The target was the archaeal 30S ribosomal protein S8, an RNA-binding component of the small ribosomal subunit.

Target sequence: MLHDPLADAISAVRNAEKAGKRECTIGKNSKMIREVLARMQETGYIEKFEVADTARGGKIKVLLSGKINDCKVIVPRYFVKKDEYEQWEKQFLPASGVGILLVSTSKGLASHRDVRGKLGGALVAYVY

The starting antibody Fv, with a heavy chain (HC) and a light chain (LC): VH: DVQLQESGPSLVKPSQTLSLTCSVTGDISGIYGVSWIRKFPGNRLEYMGYVNYKGMTYYNPSLKSRISITRDTSKNQYYLDLNSVTTEDTATYYCANQGLQYWGQGTLVTVSA VL: DIVLTQSPATLSVTPGNSVSLSCRASQSIDTLLHWYQQKSHESPRLLIKYAAFSVSGIPSRFSGSGSGTDFTLSINSVETEDFGMYFCQQSLSLPRTFGGGTKLEIK

Co-folded model of the target and the binder:
């Protein structure tokens, strides 16, 4: 079974949110995890995140906002053309204008709202 | 469309408390907190802190215990108090949303005797 | 605190020419770097978020690039409305920090 640090990180956030916790700790500190958390922070799904304990590669402390209903990685990472986002919104998000899809593009990670009609990519995760 | 608007006195005497209000109107559905930022003469920007929709706060250590950021959820208003001001606190003060995308117009506060 | 160093401090340009503005971070900030424009008597306006993604309504002549510590804002064919201050801002850690700014002025 392949280890997926991003899936583990998102699961930790989802489980802590469902448990009503104020915070959780992510044991892996990777660029992809930080970039996902940054987009969740921008949209208010988490309050903030901080990298701590950098002497041992770092851990990420996440302060939860209570806004997450669900979040998961998307497997497989379906490719989406720039004009195809609507069908994937309908598949993973509960309603029009609710939640975000995170997309790995040639310019980096983005919310589908920022790249719709402009740039395609691989679906990574959803949050709503 | 969301709008943020700062209000408060334009002149404050040294040693007093600077108190400002940020009023948030329009489509507030994407507002999960308010940050305060100030711009000094000479164009230096300083992030002061935030309060979120649950009342949790962050304060820049540079302001130590002089700063308080609060809110009134019934009025969609957010408040900045900066205690014991000096002339070095003269700046234009802005409020913004948590992502620093939507900013108020700013209010100049001068601290002088 | 993460220090952002912008260069040059002032950039004089004739409208129609292209320019690049630099922002260097004191440590890696991944792509968590954002660009703002501020004209006289206005509030900051977000142009580019996450190093490379323009905000809705921003003219296509504005583009951003970079990752880690070195970031660039490019303006193709500068227009007279583009003159003003430009700031970079990092969102990796609190406190959020801003660069010292680059003044774009008419030559």
């Amino acid at each position: 079974m392949l280890h997926d640090p991003l899936a583990d990180a998102i699961s930790a956030v989802r489980n802590a949110e469902k448990a009503g916790k104020r915070e959780c700790t992510i044991g892996k500190n990777s660029k992809m995890i930080r970039e996902v958390l940054a987009r969740m922070q921008e949209t208010g799904y988490i309050e903030k995140f901080e990298v701590a304990d950098t002497a041992r590669g770092g851990k990420i402390k996440v302060l939860l906002s209570g806004k997450i209903n669900d979040c998961k990685v998307i497997v497989p990472r379906y490719f989406v053309k720039k004009d195809e986002y609507e069908q994937w919104e309908k598949q993973f998000l509960p309603a029009s204008g609710v939640g975000i899809l995170l997309v790995s593009t040639s310019k980096g990670l983005a919310s589908h709202r920022d790249v719709r009609g402009k740039l395609g990519g691989a679906l990574v995760a959803y949050v709503y | 469309d969301v709008q943020l608007q700062e209000s408060g006195p334009s002149l404050v005497k040294p040693s007093q408390t600077l108190s400002l209000t940020c009023s948030v109107t329009g489509d507030i559905s994407g507002i999960y907190g308010v940050s305060w930022i100030r711009k000094f003469p000479g164009n230096r920007l300083e992030y002061m802190g935030y309060v979120n929709y649950k009342g949790m706060t962050y304060y820049n250590p540079s302001l130590k215990s002089r700063i308080s950021i609060t809110r009134d959820t019934s009025k969609n208003q957010y408040y900045l108090d900066l205690n014991s001001v000096t002339t070095e606190d003269t700046a234009t003060y802005y409020c913004a949303n948590q992502g620093l995308q939507y900013w108020g117009q700013g209010t100049l506060v001068t601290v002088s005797a | 605190d993460i220090v952002l160093t912008q260069s040059p401090a002032t950039l004089s340009v004739t409208p129609g020419n292209s320019v690049s503005l630099s922002c260097r971070a004191s440590q890696s900030i991944d792509t968590l770097l954002h660009w703002y424009q501020q004209k006289s008597h206005e509030s900051p306006r977000l142009l580019i978020k996450y190093a490379a993604f323009s905000v809705s309504g921003i003219p296509s002549r504005f583009s951003g690039s970079g990752s880690g510590t070195d970031f660039t804002l490019s303006i193709n064919s500068v227009e007279t409305e583009d003159f003003g201050m430009y700031f970079c801002q990092q969102s990796l850690s609190l406190p959020r920090t801003f660069g010292g700014g680059t003044k774009l002025e008419i030559k």

The site covered a helix carrying Glu35, Ala38 and Glu42, a strand carrying Glu47, and patches around Ser65 and Leu109. Binder residues are marked HC or LC, and unmarked ones belong to the target. Numbering runs sequentially along each chain. All structures and outcomes were computed, and none was checked by experiment.

## Mutant 1

With isoleucine in place of HC Tyr50 and glutamate in place of LC Leu92, the mutant greatly underperformed the starting design in silico. The tyrosine had hydrogen-bonded to Glu47, and the leucine had rested against Phe49. No reliable complex emerged, perhaps because isoleucine cannot donate that bond and glutamate suits an aromatic neighbor poorly.

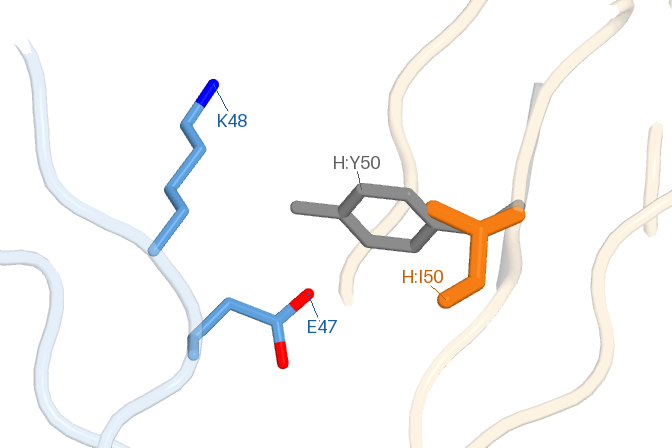
Isoleucine in place of HC Tyr50, overlaid on the earlier pose near Glu47 and Lys48, with the old side chain gray, the new one orange and target residues blue. These views use one predicted model apiece and draw its polar contacts as dashes; the text follows the consensus of the predictions, so the two can differ.

## Mutant 2

Arginine in place of HC Lys54, serine in place of both LC Thr31 and LC Leu94, and tryptophan in place of LC Arg96 were strongly favored by the calculation. The lysine had bonded to the Ser65 backbone, whereas the arginine bonded to the Leu64 backbone and formed a salt bridge with Glu47. LC Ser31 engaged Glu35 through both backbone and side chain, LC Ser94 hydrogen-bonded to Lys48, and position 96 still only grazed Gln41. The added polar pairing may explain the gain, though no substitution was isolated. This became the working design.

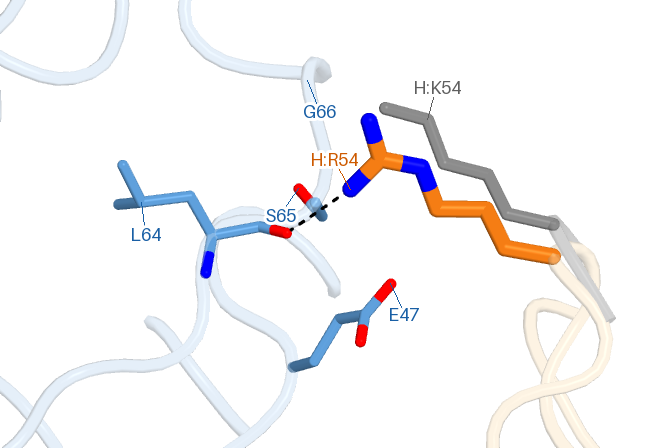
Arginine in place of HC Lys54, with Glu47, Leu64, Ser65 and Gly66.

## Mutant 3

Predicted affinity was far lower with valine in place of HC Tyr50 and tyrosine in place of LC Phe53. The model found no dependable pose. The phenylalanine had lain against Lys107 through Ala110 and Val115, a largely nonpolar surface where a hydroxyl might fit badly. HC Tyr50 had only brushed the target, so its contacts offered little explanation.

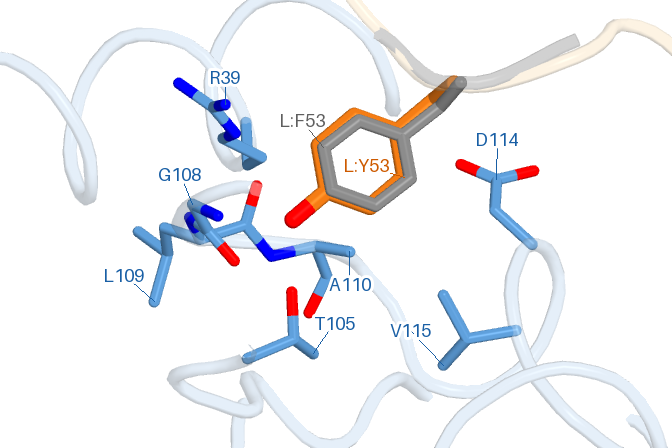
Tyrosine in place of LC Phe53, overlaid on the earlier pose near Gly108, Leu109, Ala110 and Val115.

## Mutant 4

Serine in place of both HC Asn52 and HC Gly99 outperformed the working design in silico. HC Ser52 preserved the hydrogen bond to Glu47, and HC Ser99 met Glu42, where glycine had made no lasting contact. HC Gln98 gained a bond to the Glu42 backbone and HC Tyr58 reached Lys48, which seemed to outweigh HC Tyr53 slipping off Ser65. Both serines were carried forward.

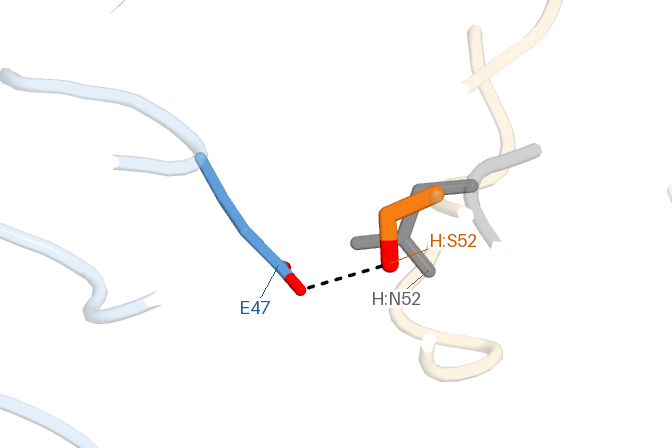
Serine in place of HC Asn52, beside Glu47.

## Mutant 5

The calculation disfavored leucine in place of HC Arg54 together with tryptophan in place of LC Ala52. In the working design, the arginine now bonded to the backbone of Leu64 and Ser65. Leucine touched Glu47 and Ser65 but gave up those bonds, apparently a greater cost than sitting near the like-charged Arg22. The tryptophan merely contacted Lys107, as alanine had.

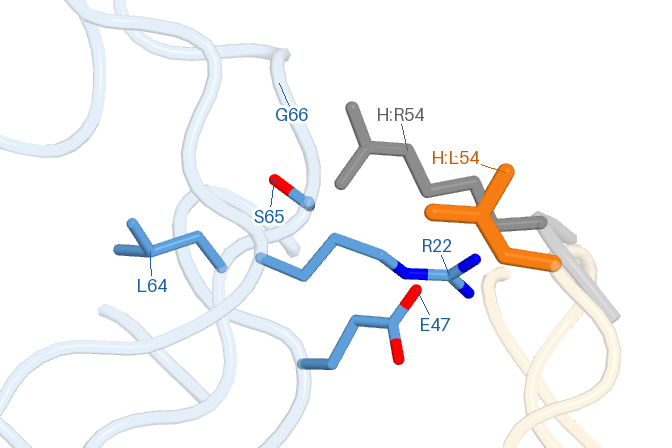
Leucine in place of HC Arg54, with Arg22, Glu47, Leu64 and Ser65.

## Mutant 6

This mutant had arginine in place of both HC Ser99 and LC Lys49, tyrosine in place of LC Leu32 and methionine in place of LC Phe53, and it underperformed badly in silico. No trustworthy pose remained. The original residues had covered Glu42, Ala38 and the Leu109 patch, with LC Lys49 forming salt bridges to Glu42 and Asp114. Crowding along the helix or loss of the flat ring could have been responsible.

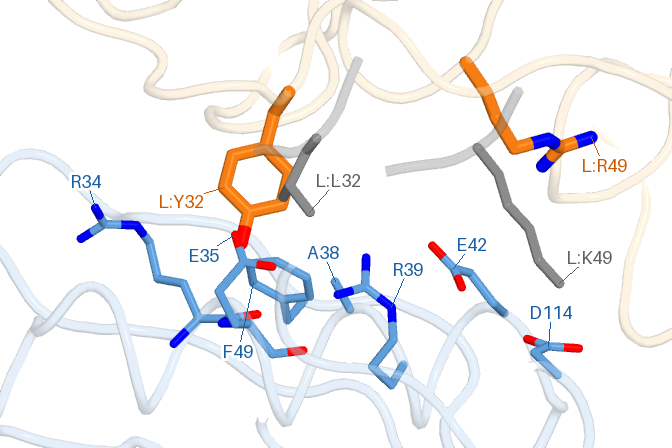
Tyrosine in place of LC Leu32 and arginine in place of LC Lys49, with Ala38, Glu42 and Asp114.

## Mutant 7

Tyrosine in place of HC Arg54, paired with leucine in place of LC Ala52, lowered predicted affinity. The tyrosine bonded to the backbone of Ser65 and Gly66 rather than Leu64 and Ser65, so backbone bonding alone did not seem sufficient. The leucine still touched Lys107, but neighboring LC Phe53 lost Gly108 and Leu109. As in mutant 5, either the missing arginine or the bulk at LC position 52 could have been the cause.

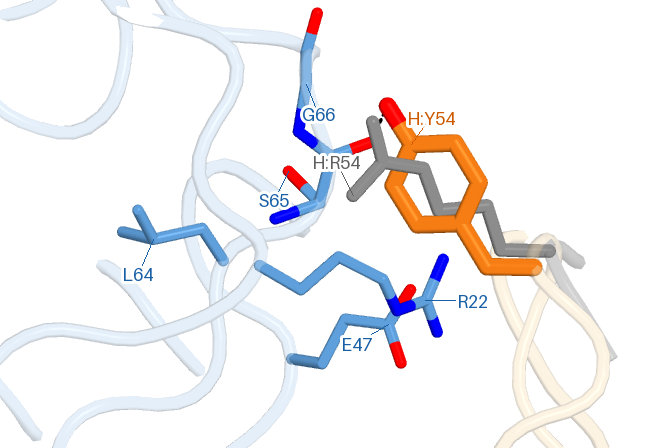
Tyrosine in place of HC Arg54, with Leu64, Ser65 and Gly66.

## Mutant 8

Glycine in place of LC Leu32 and valine in place of LC Leu92 were disfavored by the calculation. The first leucine had covered Ala38 and the second had skimmed Arg34 and Phe49, but neither smaller residue held a contact. LC Ser31 also lost its backbone bond to Glu35, and LC Tyr50 its bond to Glu42, suggesting a looser fit along the helix.

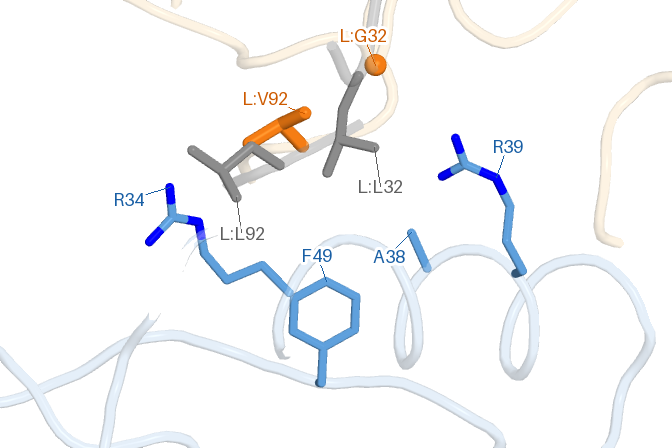
Glycine in place of LC Leu32 and valine in place of LC Leu92, with Arg34, Ala38 and Phe49.

## Mutant 9

Predicted affinity was essentially unchanged with isoleucine in place of HC Tyr32 and alanine in place of HC Ser99. The isoleucine kept Gly44 and Lys67 and traded Thr43 for Glu47, while alanine still touched Glu42. HC Gln98 lost its bond to the Glu42 backbone, and LC Ser94 gained one to Glu50. Neither hydroxyl appeared essential, but the working design stayed as it was.

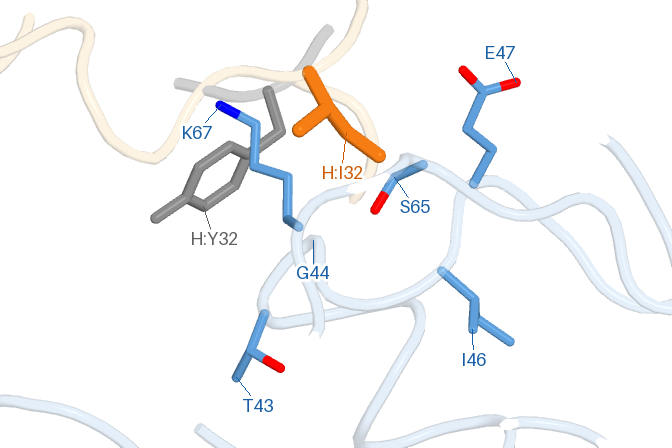
Isoleucine in place of HC Tyr32, with Thr43, Gly44, Glu47 and Lys67.

## Mutant 10

The calculation strongly disfavored proline in place of LC Leu32, LC Tyr50 and LC Ser54, combined with serine in place of LC Lys49. The prolines at 32 and 50 still touched the helix, but the tyrosine's bonds to Ala38 and Glu42 vanished, as did a faint contact between position 54 and Lys118. Serine left Glu42 and Asp114 without their salt bridges. Lost charge pairing and proline-strained loops were both plausible causes.

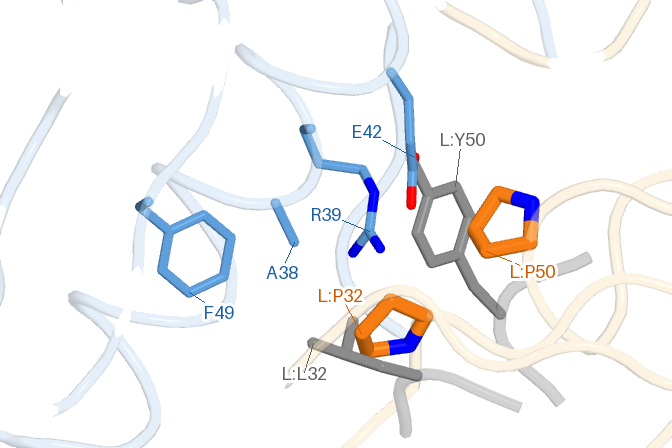
Proline in place of LC Tyr50 and LC Leu32, with Ala38, Arg39 and Glu42.

## Mutant 11

Phenylalanine in place of both HC Tyr32 and HC Tyr53, arginine in place of HC Ser52 and tryptophan in place of LC Tyr50 gave a much lower predicted affinity. HC Phe32 kept its predecessor's contacts, and HC Arg52 even formed a salt bridge with Glu47. LC Trp50 still bonded to Glu42 but no longer to the Ala38 backbone. HC Phe53 lost its faint hold on Ser65 and Lys67, and HC Tyr58 left Lys48. These modest changes did not explain so large a drop.

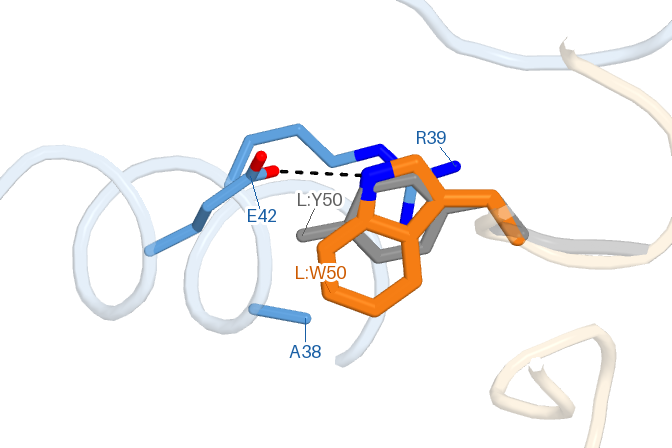
Tryptophan in place of LC Tyr50, with Ala38, Arg39 and Glu42.

## Mutant 12

With glutamine in place of HC Gly33 and asparagine in place of HC Met56, the mutant outperformed the working design in silico. The glutamine reached the Glu47 backbone from a position that had lacked stable contact. Methionine had only leaned on Glu47 and Leu63, whereas asparagine hydrogen-bonded to Glu47, and HC Tyr50 regained its own bond there. Surrounding the glutamate with neutral donors probably helped, and this became the working design.

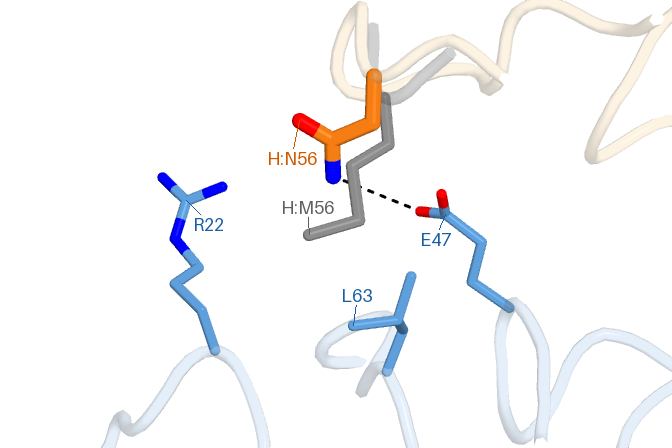
Asparagine in place of HC Met56, with Arg22, Glu47 and Leu63.

## Mutant 13

Histidine in place of LC Ser31 and phenylalanine in place of LC Tyr50 were neither favored nor disfavored by the calculation. Histidine kept the serine's bonding to Glu35 and added packing. Phenylalanine still lay against Ala38, Arg39 and Glu42 but lost the hydroxyl's bonds, and HC Gln98 released the Glu42 backbone. The ring seemed to matter more than its hydroxyl. Neither substitution was kept.

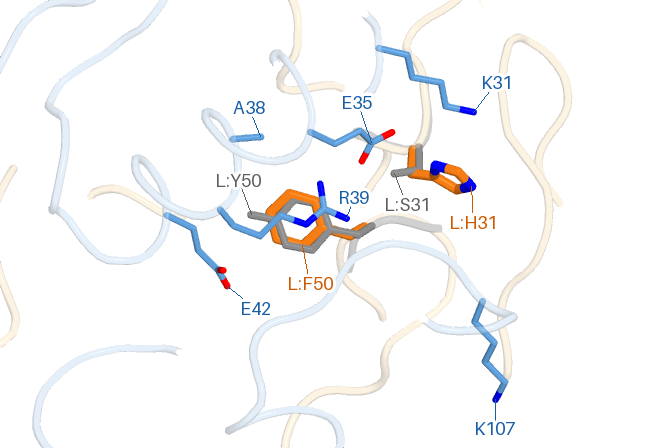
Phenylalanine in place of LC Tyr50 and histidine in place of LC Ser31, with Glu35, Ala38, Arg39 and Glu42.

## Mutant 14

Arginine in place of HC Ser99 and phenylalanine in place of LC Tyr50 performed on a par with the working design in silico. The arginine added a salt bridge to Glu42, possibly offset by the loss of the tyrosine's bonds and those from HC Gln98 to Gln41 and Glu42. Its tolerance here suggested that it had not caused the drop in mutant 6 by itself. The working design was retained.

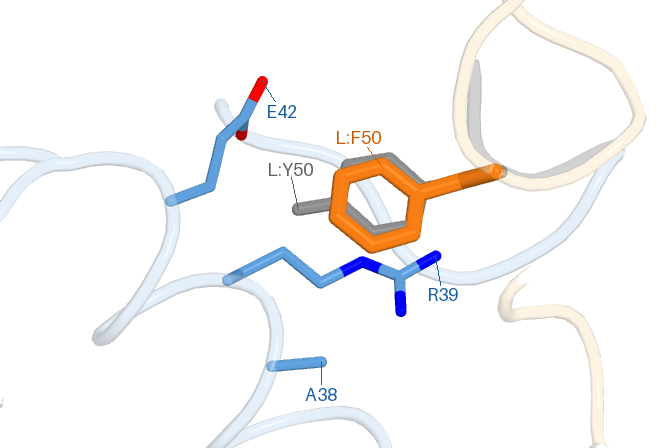
Phenylalanine in place of LC Tyr50, with Ala38, Arg39 and Glu42.

## What the predictions favored

The best design was mutant 12, which included the substitutions of mutants 2 and 4. It had a confidently modelled interface and far higher predicted affinity than the start.

Final sequence: VH: DVQLQESGPSLVKPSQTLSLTCSVTGDISGIYQVSWIRKFPGNRLEYMGYVSYRGNTYYNPSLKSRISITRDTSKNQYYLDLNSVTTEDTATYYCANQSLQYWGQGTLVTVSA VL: DIVLTQSPATLSVTPGNSVSLSCRASQSIDSLLHWYQQKSHESPRLLIKYAAFSVSGIPSRFSGSGSGTDFTLSINSVETEDFGMYFCQQSLSSPWTFGGGTKLEIK

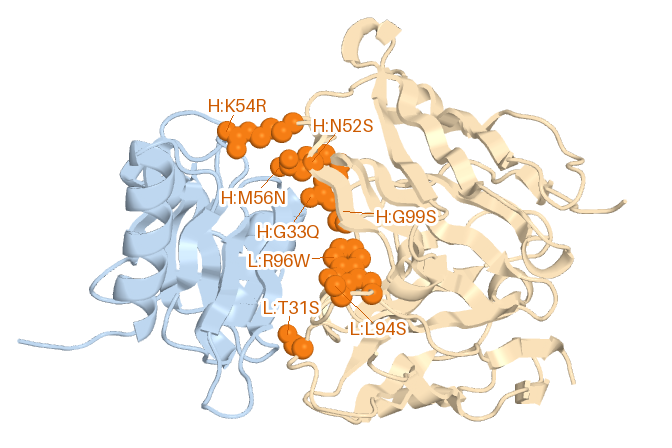
The final complex, with the target pale blue, the binder pale orange and side chains that differ from the start as orange spheres.

The predictions favored neutral hydrogen-bond donors around Glu47, supplied by HC Gln33, Tyr50, Ser52 and Asn56, with HC Arg54 reaching the Leu64 and Ser65 backbone. On the light chain they favored a donor at 31 for Glu35, leucine at 32 over Ala38, tyrosine or phenylalanine at 50, and serine at 94 for Lys48. LC Lys49 paired with Glu42 and Asp114, while LC Phe53 covered the Leu109 patch. HC positions 32 and 99 appeared more permissive.

Because substitutions always came in groups, the warnings applied to combinations. Disfavored mutants put aliphatic residues at HC 50, removed HC Arg54 while enlarging LC Ala52, introduced prolines into the LC loops, or replaced LC Leu32, Lys49, Phe53 or Leu92. An extra salt bridge did not reliably raise predicted affinity.